The starting design is a 66-residue helical minibinder that lays its first helix against bacterial elongation factor Ts.

Target sequence: MAIKEDIQKLRLLTGAGVMDCKRALEEAGGDFEKAEALVRERGIVIAEKKEGRKTGAGLLKTYMHNNRVGVLLEIRAETDFAVHSEQFQELSHNVAMQIAAMDPKNVDELMEEPYIKDASLTVRDLVKQTMGKVGENITVERFCRYEL

Starting binder: SEVLDRLANWAMNLLEEAERQPRITKRFRERVQREVRIIEEMAREHGVDDSLLNLLIRLVKETLAR

The two are predicted to dock like this:
């Protein structure tokens, strides 16, 4: 119970996977702040290891604001299990909303934007957090945005 | 291992989803039970025996039974 709650809290703060949070807590001897620091430094390395994996599954996500701004987003994961997850669906919606709001020129610009719901994170950070939660590589492939 | 990591994340996500339900419908219970069975089968097939994963699976089952 206590270990599960600490893992959940650490996942919420860092976006890291369950086992990565568990290992950091163990290495930190239960020192939560030390574990958080360990997870943050390691998260970049872990996400980079997953970034090369093929993402053959995915979905097309639409977002329409007042019938005047429309977004079509192609976002992918490794398997249909991740695609159907609540975390992936939420990510897909939030990225589409970000595109509608900020009008990025391309995927590279999108990924480096501050996330509109929490400017302490970039869109890239949000994607990496979701990768940690679902355990699969996720790619933002392309999008289009129309505005009247 | 990569398998353990994926299964632990999947089990935690199921647990959190189940905990957010104000009540457990038959349709929701049946879906999550199927996913738990897949998690258990994959753990068995890949020789995964981990105390945290086992705890998360147990908690999912307990949450579904309320």
């Amino acid at each position: 119970m206590a270990i599960k709650e600490d893992i959940q809290k650490l996942r919420l703060l860092t976006g890291a996977g369950v086992m990565d949070c568990k290992r950091a807590l163990e290495e930190a001897g239960g020192d939560f702040e030390k574990a958080e620091a360990l997870v943050r430094e390691r998260g970049i390395v872990i996400a980079e290891k997953k970034e090369g994996r093929k993402t053959g599954a995915g979905l097309l996500k639409t977002y329409m604001h007042n019938n005047r701004v429309g977004v079509l987003l192609e976002i992918r994961a490794e398997t249909d299990f991740a695609v159907h997850s609540e975390q992936f669906q939420e990510l897909s919606h939030n990225v589409a909303m970000q595109i509608a709001a900020m009008d990025p020129k391309n995927v590279d610009e999108l990924m480096e934007e501050p996330y509109i719901k929490d400017a302490s994170l970039t869109v890239r950070d949000l994607v990496k957090q979701t990768m940690g939660k679902v355990g699969e590589n996720i790619t933002v492939e392309r999008f289009c945005r129309y505005e009247l | 291992s990569e398998v353990l990591d994926r299964l632990a994340n999947w089990a935690m996500n199921l647990l959190e989803e189940a905990e957010r339900q104000p009540r457990i419908t038959k349709r929701f219970r049946e879906r999550v039970q199927r996913e738990v069975r897949i998690i258990e089968e994959m753990a068995r097939e890949h020789g995964v025996d981990d105390s945290l994963l086992n705890l998360l699976i147990r908690l999912v089952k307990e949450t579904l039974a309320r």

Helix 1 runs past the target's Met19, Val18 and Arg11, while helix 3 touches the target's Lys4, Ile7 and Lys22. All structures and binding outcomes here are computed predictions, not experimental findings. Each candidate is compared with the baseline, the best design so far, and only improvements are carried forward.

Q: Would N9K be expected to make binding worse or better?

A: Worse. Asn9, on the binder's first helix, hydrogen-bonds to the backbone of target Val18 and Gly132 and rests against Lys133. With lysine, no reliable pose emerges, perhaps because a long side chain cannot fit so near the target's backbone.

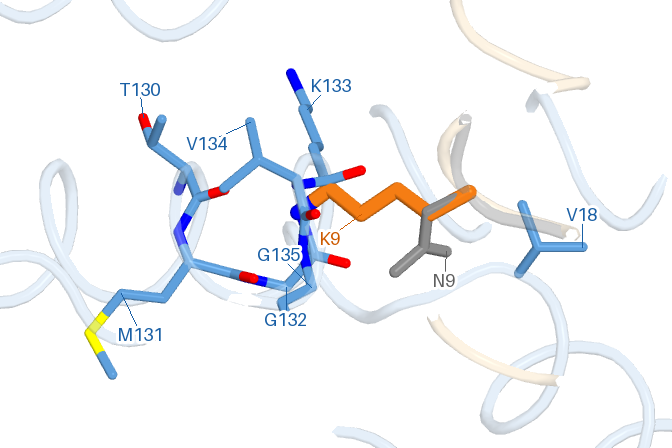
N9K overlaid on the earlier pose, with the old side chain gray, the new one orange, and target residues including Val18, Gly132 and Lys133 blue. In every panel, a dashed line is a polar contact in that particular model; the text counts only contacts that most of the models share.

Q: Is the predicted effect of E19T on affinity positive, negative or null?

A: Essentially null. Binder Glu19, on helix 1, forms a salt bridge with target Lys4, whereas threonine makes no lasting contact. Binder Leu56 now packs against that lysine, which may offset the loss.

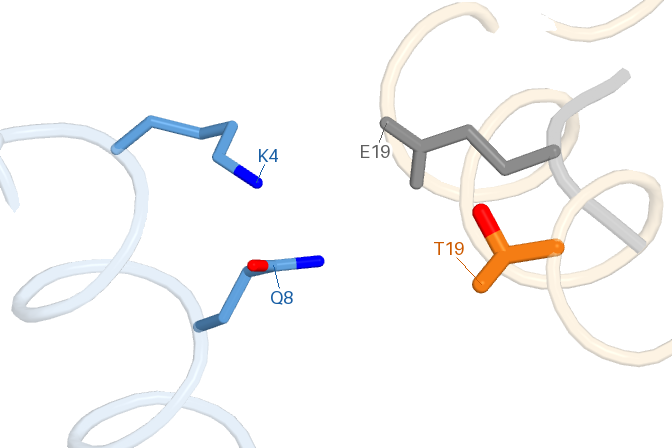
E19T beside target Lys4 and Gln8.

Q: Can M12E be regarded as beneficial for modelled binding?

A: No, it is detrimental. Binder Met12 reaches from helix 1 to lie among target Ile7, Gln8, Arg11 and Val18. The glutamate candidate cannot be placed with confidence, plausibly because burying a charge beside isoleucine and valine is costly.

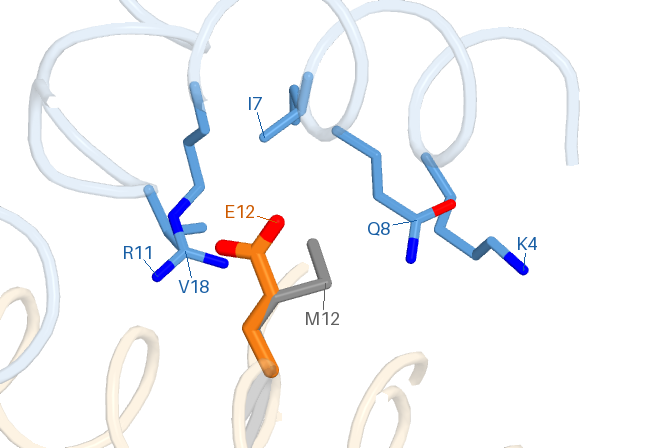
M12E overlaid on the earlier pose, near target Ile7, Gln8, Arg11 and Val18.

Q: Is predicted binding gained or reduced with N9D?

A: Neither; it is about unchanged. Aspartate keeps the hydrogen bond to the target's Val18 backbone and touches Gly17, giving up Gly132 and Lys133. Its close match to asparagine in size probably lets it fit.

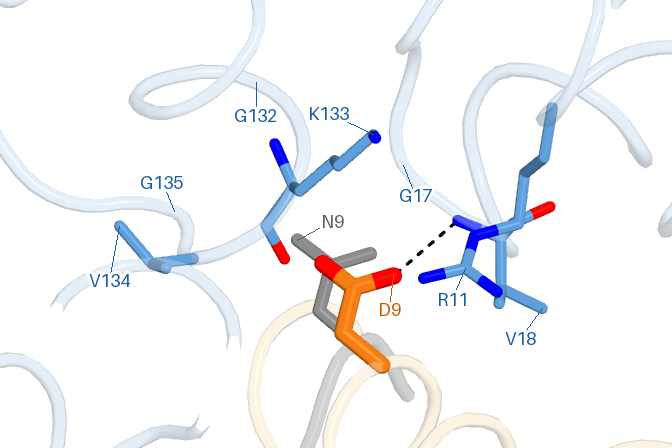
N9D among target Gly17, Val18, Gly132 and Lys133.

Q: How is E2D expected to compare with the baseline?

A: It probably matches it. At the start of the binder's first helix, either acid forms a salt bridge with target Arg53, so the shorter reach appears sufficient.

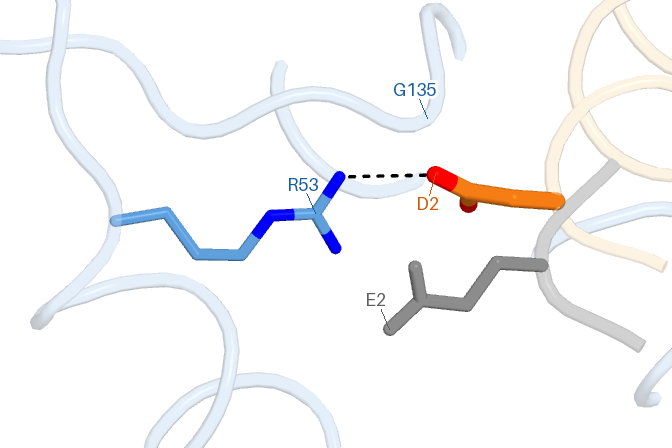
E2D beside target Arg53 and Gly135.

Q: How does R20H look for predicted binding?

A: Unremarkable, with binding much the same. Binder Arg20, on helix 1, pairs with target Glu86, and histidine loses that contact. Surface salt bridges often add little because water competes for both charges, which may apply here.

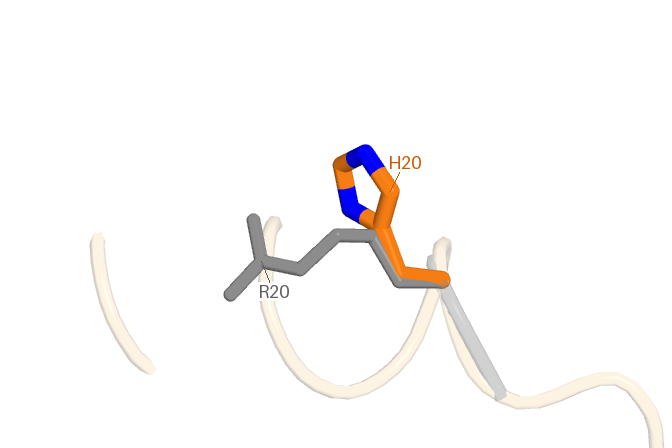
R20H, with the old binder overlaid on the new pose and no target residue near enough to draw.

Q: Hypothetically, would E35R make the modelled binding worse or better?

A: Far better, and it joins the baseline. Binder Glu35, on helix 2, has no stable contact with the target. Arginine hydrogen-bonds to the backbone of target Phe81 and lies against Phe81 and His84. Binder Ile39 also gains contact with target Phe81, and binder Trp10 with target Thr79. Arginine's flat guanidinium group can both donate hydrogen bonds and pack against rings, so it likely anchors helix 2 to this patch.

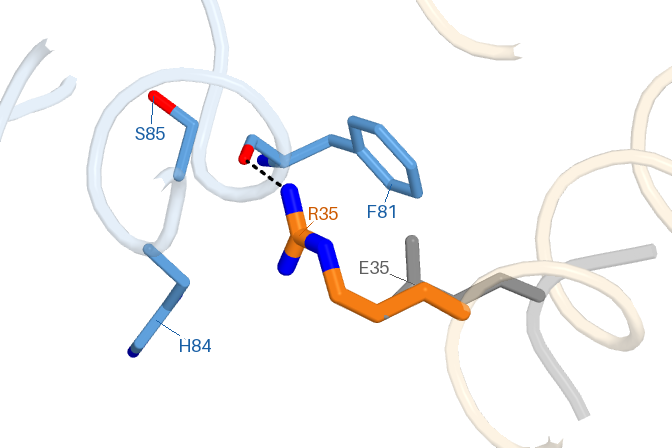
E35R beside target Phe81, His84 and Ser85.

Q: Is the computed effect of N9Y on affinity positive, negative or null?

A: Strongly negative. In the baseline, binder Asn9 still hydrogen-bonds to the target's Val18 backbone, but tyrosine leaves the pose uncertain. Together with lysine and aspartate, this suggests that the site has room only for a short side chain.

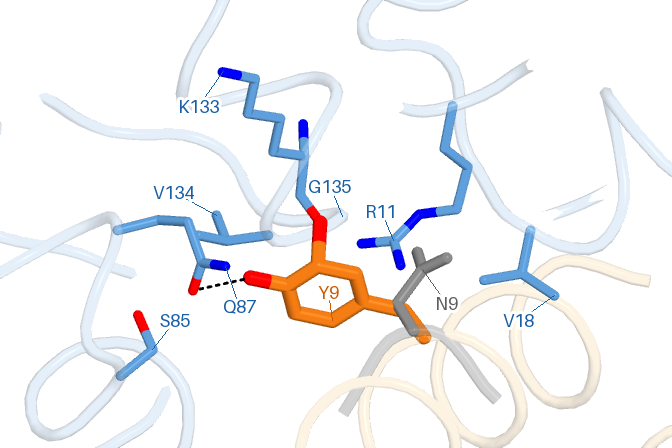
N9Y among target Arg11, Val18, Lys133 and Val134.

Q: Can L15A be expected to benefit engagement of the target?

A: No, it is inconsequential. Binder Leu15, on helix 1, only grazes target Lys4, and alanine falls short of it. Binder Met12 and Leu56 pick up contact with that lysine, possibly compensating, though Met12 loses its packing against target Arg11.

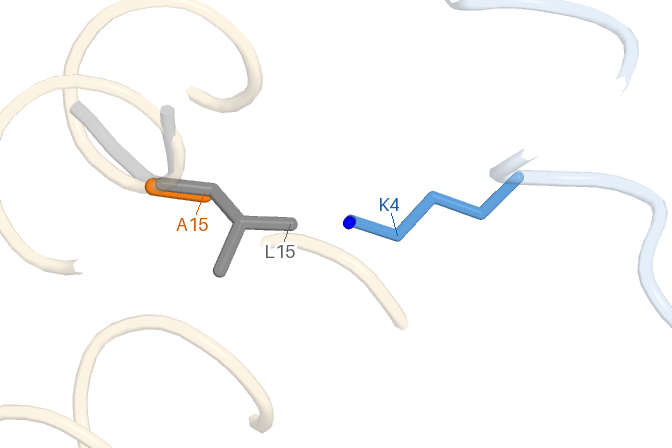
L15A beside target Lys4.

Q: Is modelled binding gained or reduced with E19R?

A: Reduced. The binder's salt bridge to target Lys4 gives way to two neighbouring positive charges, and binder Glu16 loses a hydrogen bond to target Gln8. Since threonine drops the bridge harmlessly, repulsion is the likelier cause.

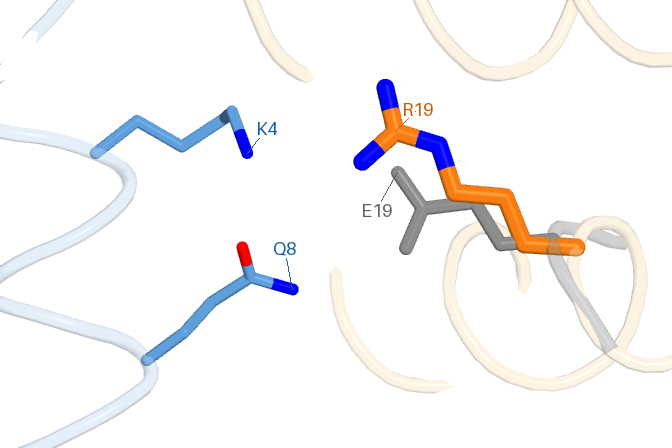
E19R beside target Lys4 and Gln8.

Q: How does I38V compare with the baseline in the predictions?

A: It probably performs equally. Binder Ile38, on helix 2, rests against target Phe81. Valine, also branched and hydrophobic, keeps that contact despite being one carbon smaller.

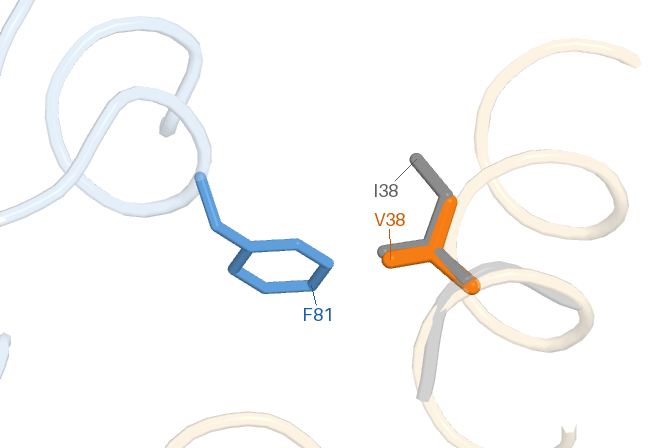
I38V beside target Phe81.

Q: How does D50A look for computed binding?

A: Unremarkable, with little difference. Asp50, in a binder loop, only brushes target Met19 and Lys22 in this baseline. Alanine holds neither, but there seems little to lose.

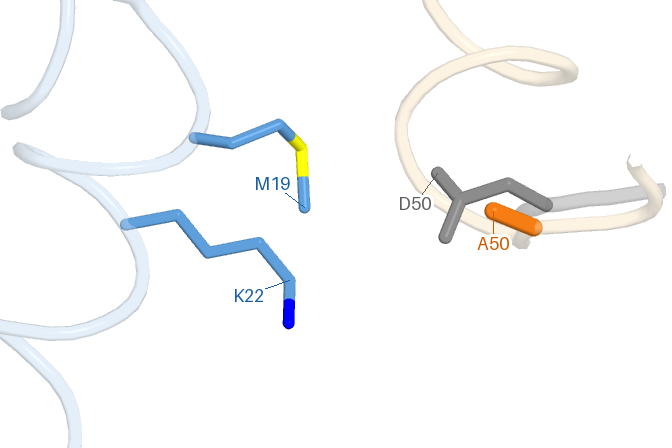
D50A near target Met19 and Lys22.

Q: Would L56A be predicted to make binding worse or better?

A: Worse. Binder Leu56, on helix 3, lightly touches target Lys4 and Val18, and alanine does not. Binder Leu52 gains contact with target Val18, while binder Glu16 loses its hydrogen bond to target Gln8. Leucine's faint contacts hardly explain the result; it may also support the neighbouring binder side chains.

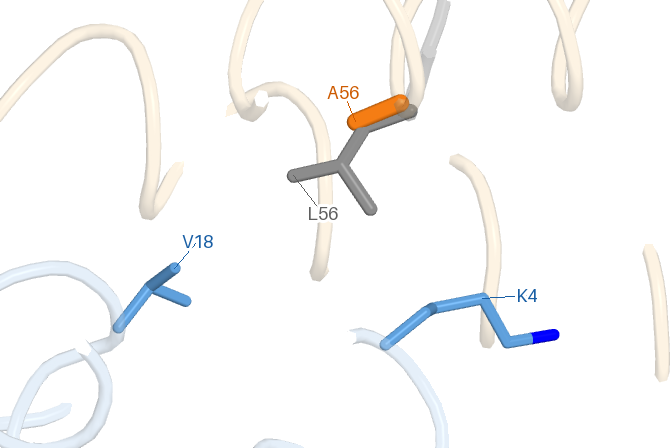
L56A near target Lys4 and Val18.

Q: Is the expected effect of M12S on affinity positive, negative or null?

A: Strongly negative. Binder Met12 nestles against target Ile7, Gln8, Arg11 and Val18, and with serine there is no dependable pose. Both a charged and a small polar replacement fare badly, suggesting a need for hydrophobic bulk.

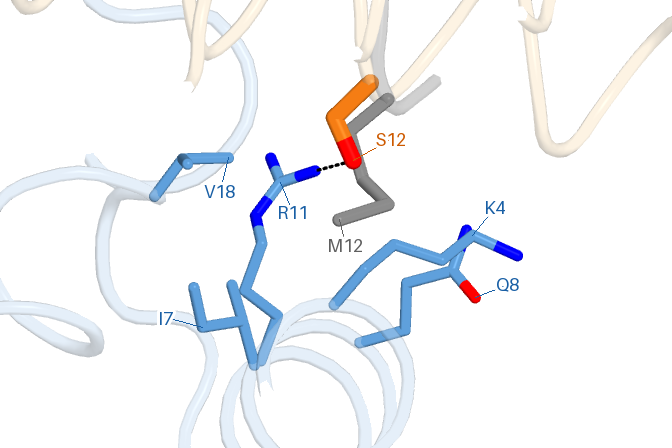
M12S among target Ile7, Gln8, Arg11 and Val18.

Q: Can E19D be regarded as beneficial for predicted binding?

A: No, it makes little difference. The shorter acid loses the salt bridge to target Lys4, and binder Leu56 packs against that lysine, just as with threonine. The bridge again looks dispensable.

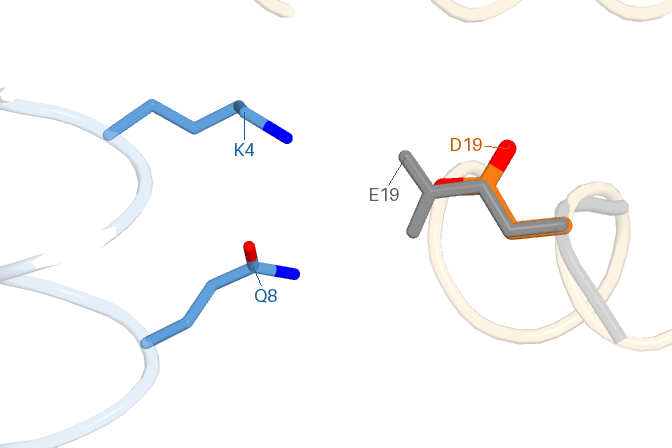
E19D beside target Lys4 and Gln8.

Q: Is computed binding gained or reduced with W10E?

A: Gained, so the baseline becomes W10E/E35R. Binder Trp10, on helix 1, lies against target Thr79 and Phe81. Glutamate keeps only the Phe81 contact, but binder Arg6, Leu7 and Met42 now gather around that ring too. Removing the bulky indole may let both helices settle more closely around it.

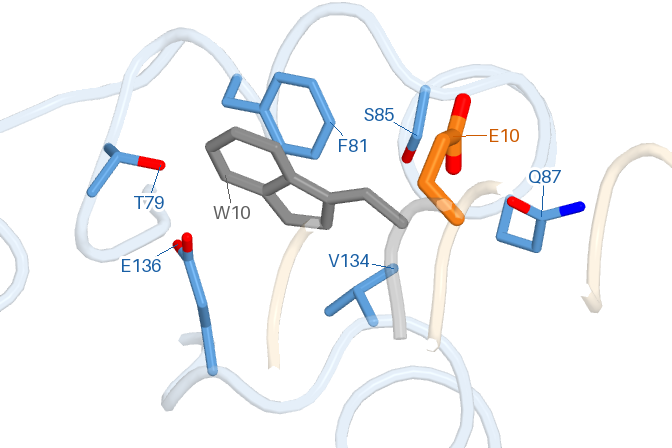
W10E near target Thr79, Phe81 and Ser85.

Q: How is E17D predicted to fare against the baseline?

A: It probably matches it. Binder Glu17, on helix 1, touches the like-charged target Glu86, while aspartate instead hydrogen-bonds to target Gln87. That exchange looks favorable, so the contacts do not explain the lack of gain.

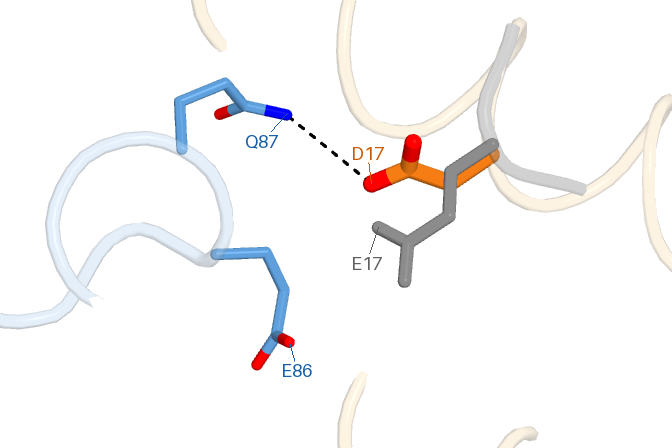
E17D beside target Glu86 and Gln87.

Q: How does R35Q look for modelled binding?

A: Poor; it deteriorates sharply. Glutamine keeps neither arginine's hydrogen bond to the target's Phe81 backbone nor its packing against Phe81 and His84. Binder Arg6 and Leu7 also lose target Phe81, and binder Met12 loses target Ile7, suggesting that the arginine steadies the wider interface.

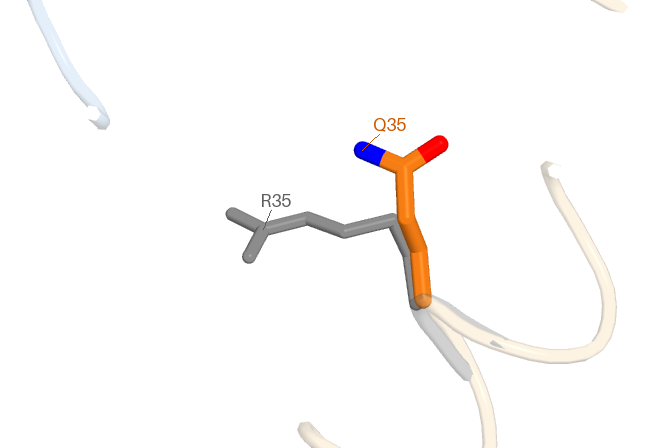
R35Q, with the old binder overlaid on the new pose and no target residue near enough to draw.

Q: Would R35K be expected to make binding worse or better?

A: Far worse. Lysine retains the positive charge but has no lasting hold on target Phe81 or His84. Binder Arg6 loses its salt bridge to target Glu78, and binder Leu7 and Arg31 stop packing against target Phe81 and Glu86, respectively. A new hydrogen bond from binder Glu19 to target Gln8 does not make up for this. Charge alone seems insufficient without arginine's shape and hydrogen bonding.

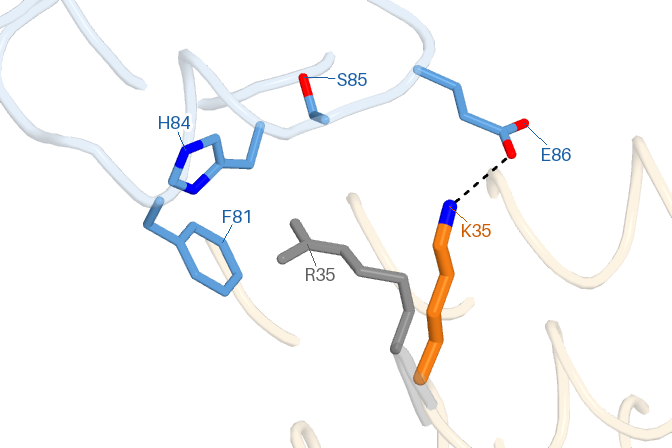
R35K near target Phe81, His84 and Glu86.

The best design overall is W10E/E35R, which has a confidently modelled interface and is predicted to bind far better than the start.

Final binder: SEVLDRLANEAMNLLEEAERQPRITKRFRERVQRRVRIIEEMAREHGVDDSLLNLLIRLVKETLAR

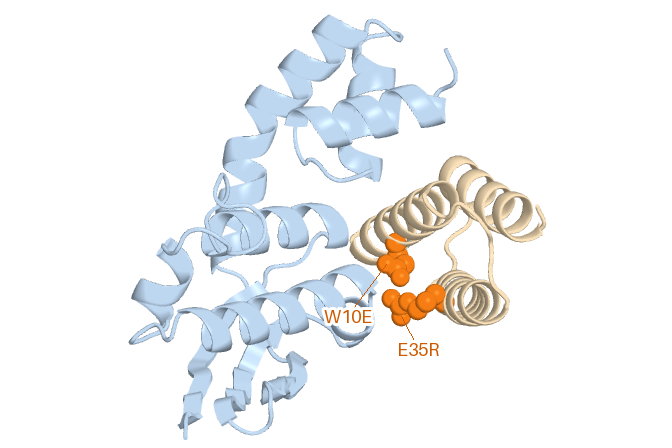
The final complex, with the target pale blue, the binder pale orange and the W10E/E35R side chains as orange spheres.

The predictions favor a binder that holds two patches of this target. At target Phe81 and His84, they favor arginine at binder position 35 over glutamate, glutamine or lysine. Hydrophobic side chains at binder positions 7, 38, 39 and 42 surround the phenylalanine ring, and glutamate does better than tryptophan at position 10. At target Ile7 and Val18, they favor a large hydrophobic residue such as methionine at binder position 12, leucine over alanine nearby at 56, and a short asparagine or aspartate at 9 to hydrogen-bond to the target backbone.

The modelled results argue against long or bulky side chains at binder position 9, acidic or small polar ones at 12, and a positive charge at 19 facing target Lys4. Binder positions 2, 15, 17, 20 and 50 tolerate the changes tried, with no clear predicted gain or loss.